Engineer: The target is an HPt domain-containing protein from the Bacteroidota/Chlorobiota group: MKTPYNYKFINTEYLYGVSENNDFLKKIFSLFKEQVQTLKKELPEFLNTKNYEDLAELIHKAKSSISIFGMTEQAESLKLLEKDIRNSLNPETYKDRIFDFISDCENAVSEIKILENTLS

The starting nanobody, numbered sequentially along its chain, is: QVQLVESGGGLVQAGGSLRLSCAVSGRTLSDFNMGWFRQAPGKEREFVAGILWAFDYTYVADSAKGRFTISRDNAKNSVYLQMDSLKPEDTALYYCAAVPAGRIGGAGRPSGYDYWGQGTQVTVSS

Structure prediction before any mutation:
Amino acid sequence: MKTPYNYKFINTEYLYGVSENNDFLKKIFSLFKEQVQTLKKELPEFLNTKNYEDLAELIHKAKSSISIFGMTEQAESLKLLEKDIRNSLNPETYKDRIFDFISDCENAVSEIKILENTLS
Amino acid sequence: QVQLVESGGGLVQAGGSLRLSCAVSGRTLSDFNMGWFRQAPGKEREFVAGILWAFDYTYVADSAKGRFTISRDNAKNSVYLQMDSLKPEDTALYYCAAVPAGRIGGAGRPSGYDYWGQGTQVTVSS
Repeated sequence: MKTPYNYKFINTEYLYGVSENNDFLKKIFSLFKEQVQTLKKELPEFLNTKNYEDLAELIHKAKSSISIFGMTEQAESLKLLEKDIRNSLNPETYKDRIFDFISDCENAVSEIKILENTLS
Repeated sequence: QVQLVESGGGLVQAGGSLRLSCAVSGRTLSDFNMGWFRQAPGKEREFVAGILWAFDYTYVADSAKGRFTISRDNAKNSVYLQMDSLKPEDTALYYCAAVPAGRIGGAGRPSGYDYWGQGTQVTVSS
């Protein structure tokens, strides 16, 4: 079924190609929305306290989560960020990269809410 | 190169328990979403349980709900299937399967998984 909304952050064809079970998809959507709230709180906290081990671990988890939604450009950006953090490279760039990612996640959640309304 | 090795199968009486293990080598467990499948003689391979890395989310086939639990131990790079209240119809060859963590395993279909173990036999006698 074709949706009228032009999705810019999530890949709806990828999602439907992976699962046709709407209840499972809705559960995955719910888990992602909860994770974005955690990311918005904890990514800045770990950055500000220079807790780079926990920062890299959370970024690794987030990368896997957004990949499920077909957010391949953001996943590649997180891969590079995780590598820099684990190697103590380019720390002056982390803040902008993290907040850009958080913004993309918020936009993805907005699109997920639109997509949820089409599942029934 | 990624390898999955199952262990813990065997013969058990109905009502009994077994714990299956799947040791992952070549890559870290955090790179994968993991699943357990089984295949009884003359039947197609069917989904039993899965775990999504990113969400720590476990899900179990209806036939196994309340009886089987999937878990992981990152330090041992291993995934487990605890099977309780076993029935003769649980008799099968049990497989561990993996897919990169950015993918869901095709709604529990075998074709949605990239890596497979060779299986461990579970036989439940009445």

Analyst: All structures and binding effects here are computed predictions, with no experimental measurement behind them.

Engineer: What happens with p.Phe55Tyr and p.Tyr57Arg in the nanobody's CDR2, together with p.Gly102His in CDR3?

Analyst: Predicted binding is greatly reduced, so the starting design stays. Originally, Phe55 rests against target Leu31, Phe32, Gln35, Ser65 and Ile68, Tyr57 covers target Phe24, Lys27 and Leu31, and the Gly102 backbone hydrogen-bonds to target Tyr14 and Ile68. The variant has no reliable pose. Adding a hydroxyl and a charge to a largely hydrophobic patch may be costly, but no single mutation can be blamed.

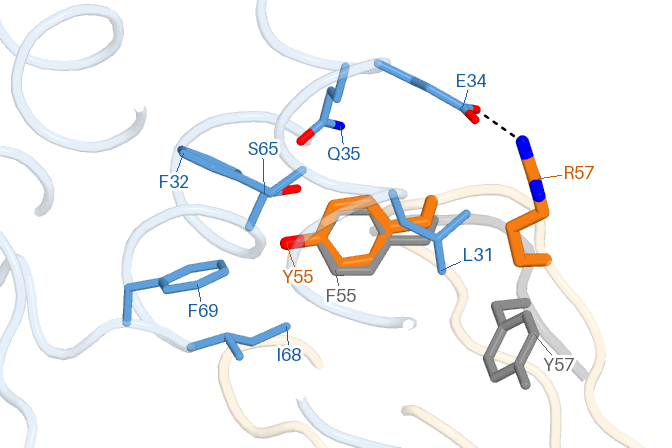
Mutations p.Phe55Tyr and p.Tyr57Arg near target Leu31, Phe32, Gln35 and Ile68, with old side chains gray, new ones orange and target residues blue. In every panel, a dashed line is a polar contact in that particular model; the text counts only contacts that most of the models share.

Engineer: And p.Tyr57Pro on its own?

Analyst: This variant is predicted to bind far worse and is dropped. It cannot be placed on the target with confidence. Proline removes the aromatic ring lying over target Phe24, Lys27 and Leu31, and it also constrains the backbone, so lost packing and a distorted CDR2 are both plausible causes.

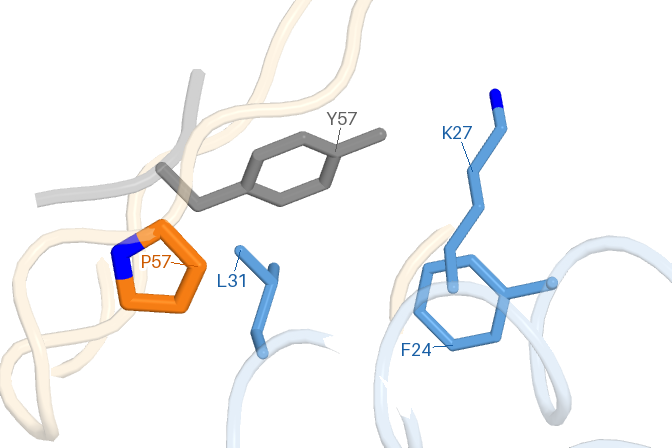
Mutation p.Tyr57Pro beside target Phe24, Lys27 and Leu31.

Engineer: What does p.Gly105Lys do in CDR3?

Analyst: It is expected to enhance affinity, and the variant becomes the running best. Gly105 has no stable contact, whereas lysine brushes target Tyr14, Tyr16, Gly17 and Val18. However, the hydrogen bonds from nanobody Gly102 to target Tyr14 and from nanobody Ala107 to target Val18 disappear. The contacts do not readily explain the gain, though replacing glycine might steady the loop.

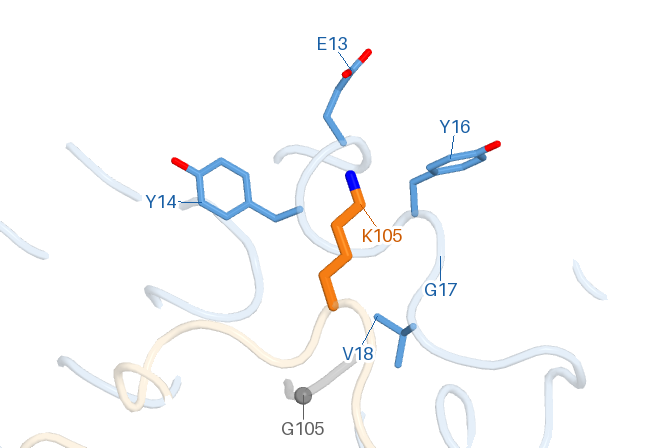
Mutation p.Gly105Lys near target Glu13, Tyr14, Tyr16 and Val18, with the old binder laid onto the new pose.

Engineer: How about p.Gly102Tyr in the same loop?

Analyst: Predicted binding is essentially unchanged, so Gly102 stays. Its backbone hydrogen bond to target Ile68 gives way to tyrosine packing against target Tyr14 and Ser67. In CDR2, Trp53 gains a hydrogen bond to target Ser64, and Ala54 and Tyr57 add packing, but Ala54 loses its bond to target Gln35. These exchanges seem to cancel, and there appears to be room for a ring here.

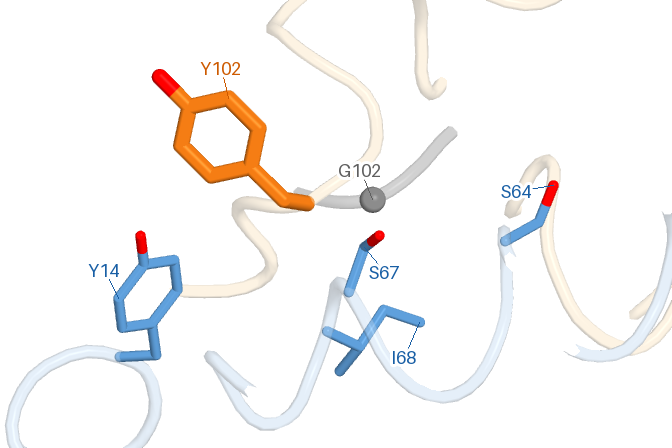
Mutation p.Gly102Tyr with target Tyr14, Ser64, Ser67 and Ile68.

Engineer: Back in CDR2, what follows from p.Asp56Ile?

Analyst: The modelled interface deteriorates sharply, and the mutation is discarded. Asp56 forms a salt bridge with target Lys61, while the uncharged isoleucine finds no lasting partner. Nanobody Trp53 gains packing against target His60, Lys61 and Ser64, but that apparently cannot make up for the lost charge pair.

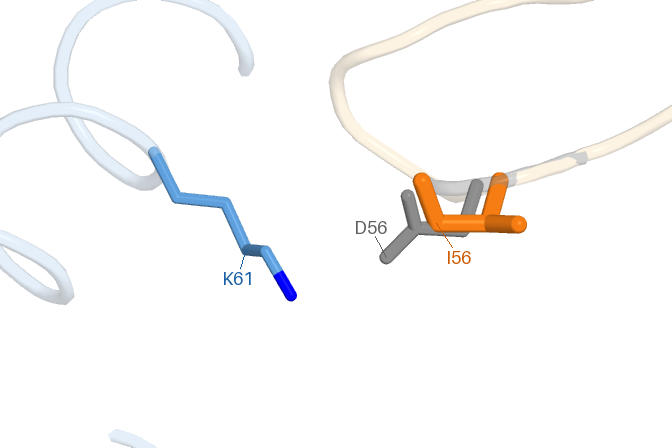
Mutation p.Asp56Ile next to target Lys61.

Engineer: What about p.Asp56Gly at that position?

Analyst: It too is predicted to diminish binding greatly, so Asp56 remains. The salt bridge vanishes again, even as nanobody Gly102 regains its hydrogen bond to target Tyr14. Since a bulky replacement and a tiny one both fare badly, the missing negative charge is the likeliest common cause.

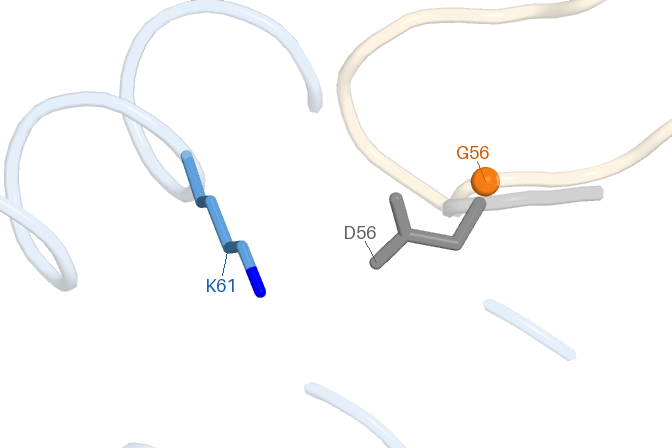
Mutation p.Asp56Gly next to target Lys61.

Engineer: How does the neighbouring p.Phe55Ile fare?

Analyst: It is expected to reduce affinity substantially and is not kept. In the running best, Phe55 reaches target Ile28, Leu31, Phe32, Gln35, Ser65 and Ile68. Isoleucine retains only Ile28, Leu31 and Ile68, and CDR3 loses contacts too, including the Gly102 bond to target Ile68. Hydrophobicity alone seems insufficient, as a short, branched side chain cannot span what the flat ring covers.

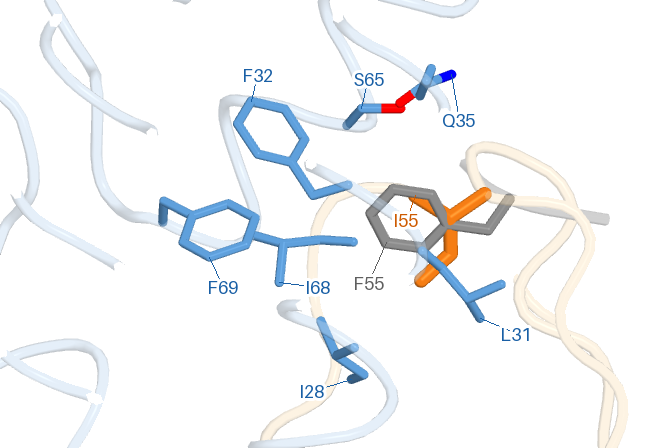
Mutation p.Phe55Ile among target Ile28, Leu31, Phe32, Gln35, Ser65 and Ile68.

Engineer: What is the effect of p.Trp53Tyr, also in CDR2?

Analyst: The modelled interface improves, making this the running best. Tryptophan only grazes target His60 and Ser64, whereas tyrosine settles against both and against Lys61. In CDR1, Ser30 and Asp31 gain hydrogen bonds to target His60. The smaller ring probably fits this polar surface more closely, outweighing the loss of the nanobody's Gly102 bond to target Ile68 and the approach of framework Arg72 to the like-charged target Lys61.

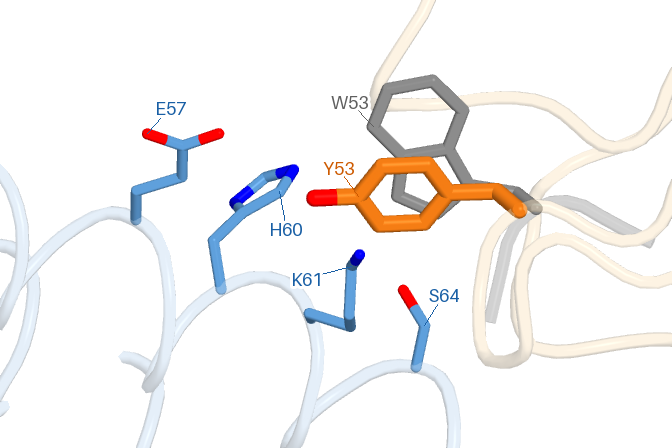
Mutation p.Trp53Tyr with target Glu57, His60, Lys61 and Ser64.

Engineer: Suppose p.Tyr53Thr, p.Phe55Gln and p.Gly102Ser come together.

Analyst: That variant is predicted to bind much worse, and the running best stands. No trustworthy pose emerges. It removes the ring against target His60, Lys61 and Ser64 and the ring against the hydrophobic patch, and alters Gly102, whose backbone bonds to target Tyr14 in the running best. Losing both aromatics is a plausible cause, but the individual effects cannot be separated.

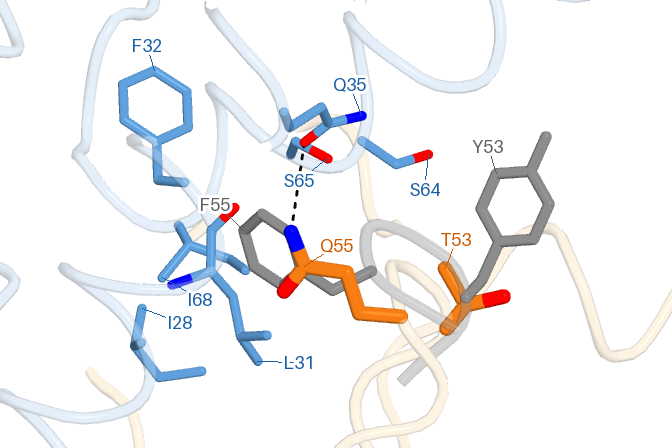
Mutations p.Phe55Gln and p.Tyr53Thr near target Leu31, Phe32, Gln35, Ser64 and Ile68.

Engineer: In CDR1, what does p.Ser30Leu do?

Analyst: Predicted binding stays about level, and serine is retained. Ser30 hydrogen-bonds to target His60 through both its backbone and its side chain. Leucine keeps only the backbone bond, which suggests the hydroxyl contributes little.

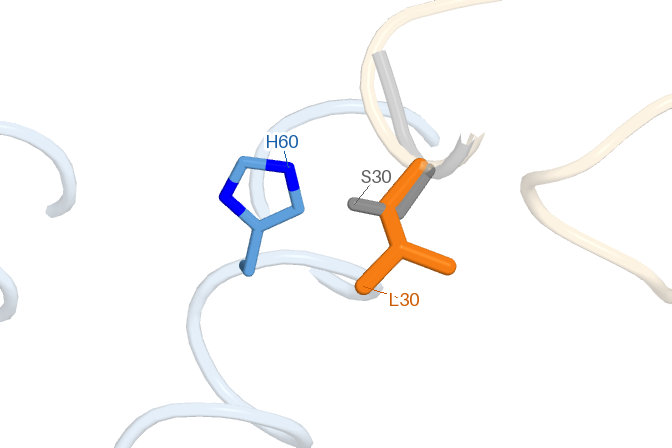
Mutation p.Ser30Leu beside target His60.

Engineer: And p.Ala54Leu in CDR2?

Analyst: A large drop in affinity is expected, so Ala54 stays. Alanine sits against target Ser64 and Ser65 while its backbone hydrogen-bonds to target Gln35. With leucine, no dependable pose is found. The space probably suits a methyl group and is too tight for a larger, branched side chain.

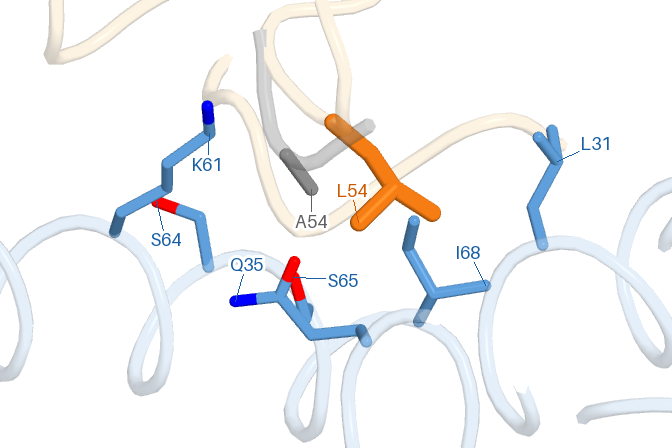
Mutation p.Ala54Leu near target Gln35, Lys61, Ser64 and Ser65.

Engineer: What comes of p.Tyr53Asn?

Analyst: The modelled interface deteriorates severely, and Tyr53 is kept. Asparagine offers a hydrogen bond to target Ser64 but gives up the ring's packing against His60, Lys61 and Ser64. The bonds from nanobody Asp31 to target His60 and from nanobody Gly102 to target Tyr14 also go. Even this polar stretch of helix seems to favor a broad aromatic surface over a small polar group.

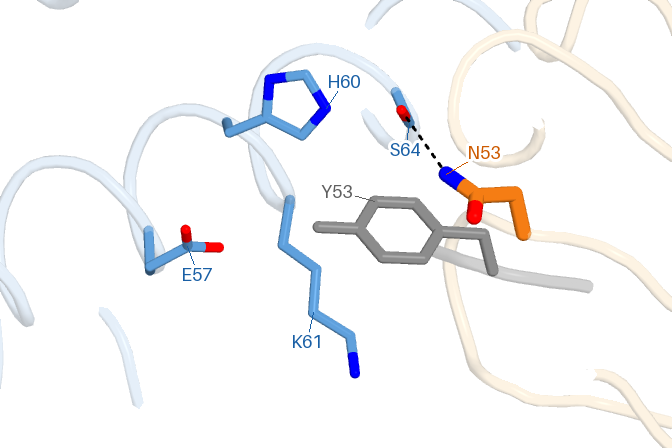
Mutation p.Tyr53Asn with target Glu57, His60, Lys61 and Ser64.

Engineer: How about p.Leu52Ile, one position earlier?

Analyst: This is predicted to boost binding, and it joins the running best. Leucine makes only glancing contact with target Phe24 and Ile28, while isoleucine sits firmly against Phe24. Nanobody Tyr53 also gains a backbone hydrogen bond to target Lys61. The two side chains are isomers, so the benefit probably comes from shape, with branching nearer the backbone suiting this spot.

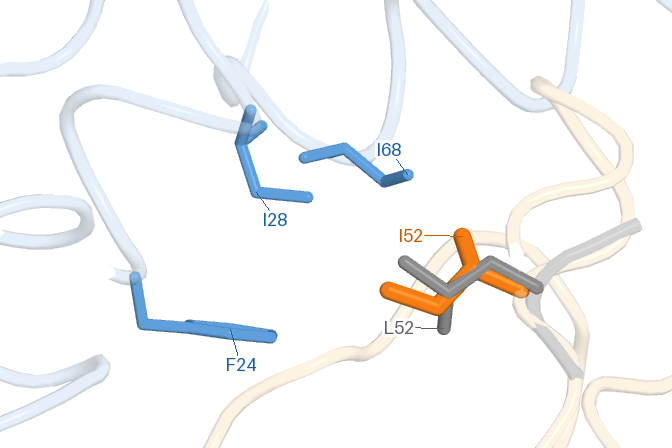
Mutation p.Leu52Ile near target Phe24, Ile28 and Ile68.

Engineer: What happens with p.Val99Met, p.Pro100Ser and p.Arg109Leu together in CDR3?

Analyst: Predicted binding is improved, and all three are carried forward. Positions 99 and 100 have no persistent target contact before or after, and position 109 loses a faint touch on target Val18. Nanobody Tyr53 loses its backbone bond to target Lys61, and nanobody Ala107 leaves target Phe24. The contacts do not explain the gain. Loop conformation may be involved, but no one mutation can take the credit.

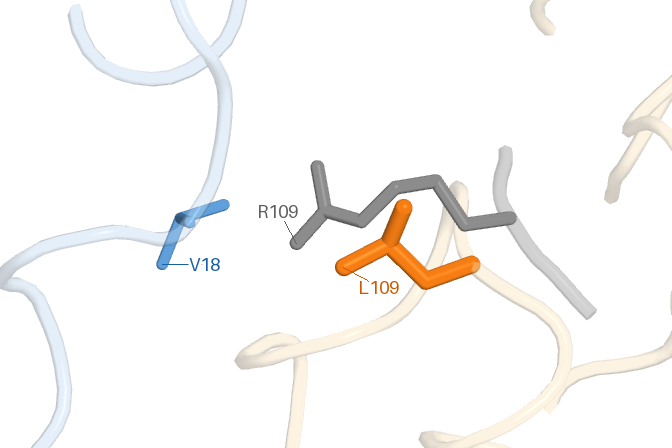
Mutation p.Arg109Leu near target Val18.

Engineer: What about p.Ala101Asn in that loop?

Analyst: Affinity is expected to stay much the same, so Ala101 remains. Alanine skims target Ser64 and Ile68. Asparagine rests against Ser64 and bonds to it through the backbone, and nanobody Tyr53 recovers its bond to target Lys61. The extra contacts may merely repay the cost of taking a polar group out of water.

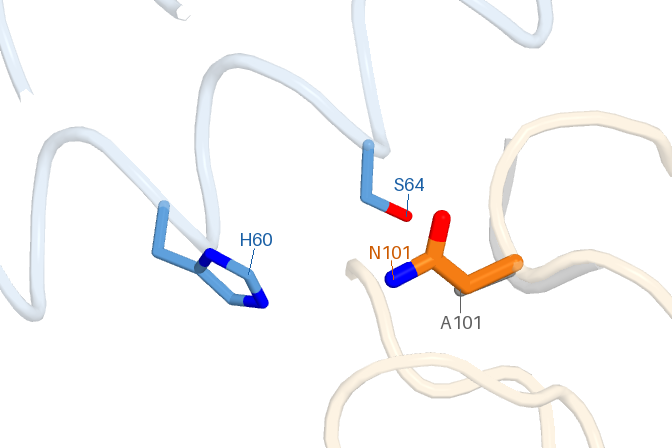
Mutation p.Ala101Asn with target His60 and Ser64.

Engineer: And p.Ser30Asn in CDR1?

Analyst: Predicted binding shows no real change, and the mutation is not adopted. Like leucine, asparagine keeps the backbone bond to target His60 and loses the side-chain one. Nanobody Arg72 also moves away from target Lys61, without evident benefit. Position 30 appears tolerant because its backbone does the work.

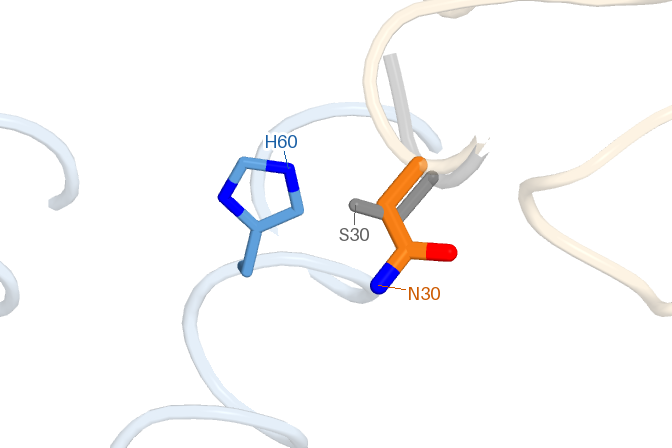
Mutation p.Ser30Asn beside target His60.

Engineer: How do p.Ala101Trp, p.Gly102Phe and p.Ile104Trp fare together in CDR3?

Analyst: The variant is predicted to bind far worse and is set aside. Trp101 lies against target Lys63, Ser64 and Ser67, and position 102 swaps its backbone bond from target Ile68 to Tyr14. Trp104 keeps isoleucine's contacts with target Val18, Ile28 and Ile68, adding Tyr14, Phe24 and a hydrogen bond to the Ile68 backbone. Yet nanobody Ser30 and Ala54 lose their backbone bonds to target His60 and Gln35. The combined bulk may push the other loops out of position, though no mutation is isolated.

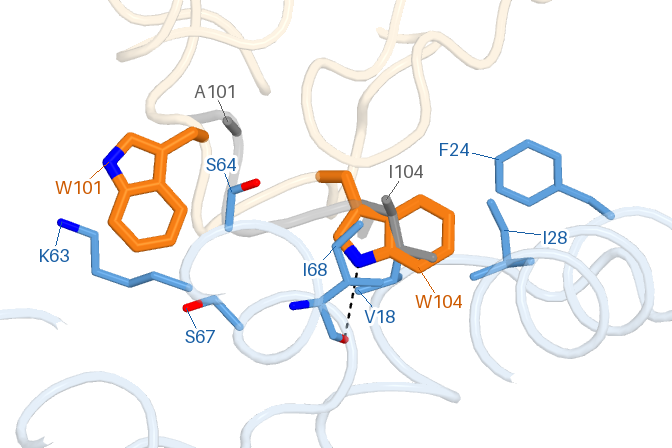
Mutations p.Ile104Trp and p.Ala101Trp among target Val18, Phe24, Lys63, Ser64, Ser67 and Ile68.

Engineer: Which design is best overall?

Analyst: The one carrying p.Leu52Ile, p.Trp53Tyr, p.Val99Met, p.Pro100Ser, p.Gly105Lys and p.Arg109Leu. It is predicted to bind far better than the starting nanobody, with a confidently modelled interface. Its sequence is: QVQLVESGGGLVQAGGSLRLSCAVSGRTLSDFNMGWFRQAPGKEREFVAGIIYAFDYTYVADSAKGRFTISRDNAKNSVYLQMDSLKPEDTALYYCAAMSAGRIKGAGLPSGYDYWGQGTQVTVSS

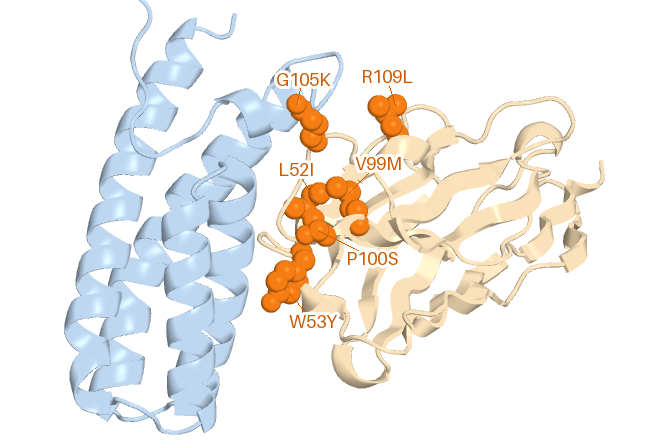
The whole final complex, with the target pale blue, the binder pale orange and side chains that differ from the start shown as orange spheres.

Engineer: What does this target want from a binder?

Analyst: The predictions favor a closely fitted CDR2. On the hydrophobic side, that means Phe55 against target Ile28, Leu31 and Phe32, Tyr57 over target Phe24, Lys27 and Leu31, and Ile52 and Tyr59 against target Phe24. On the polar side, they favor Tyr53 along target His60, Lys61 and Ser64, a small Ala54 whose backbone reaches target Gln35, and an acidic Asp56 paired with target Lys61.

CDR3 supports this with hydrophobic Ile104 against target Val18, Ile28 and Ile68, a backbone bond from Gly102 to target Ile68, and Lys105, which in the final model hydrogen-bonds to the backbone of target Glu13. Nanobody positions 30, 101 and 102 tolerate some single substitutions without a predicted gain.

The predictions argue against removing the rings at nanobody positions 53, 55 and 57, losing the charge at 56, enlarging 54, or crowding CDR3 with several large aromatics at once. Added contacts alone do not ensure better predicted binding, and preserving the fit of CDR2 appears to matter more.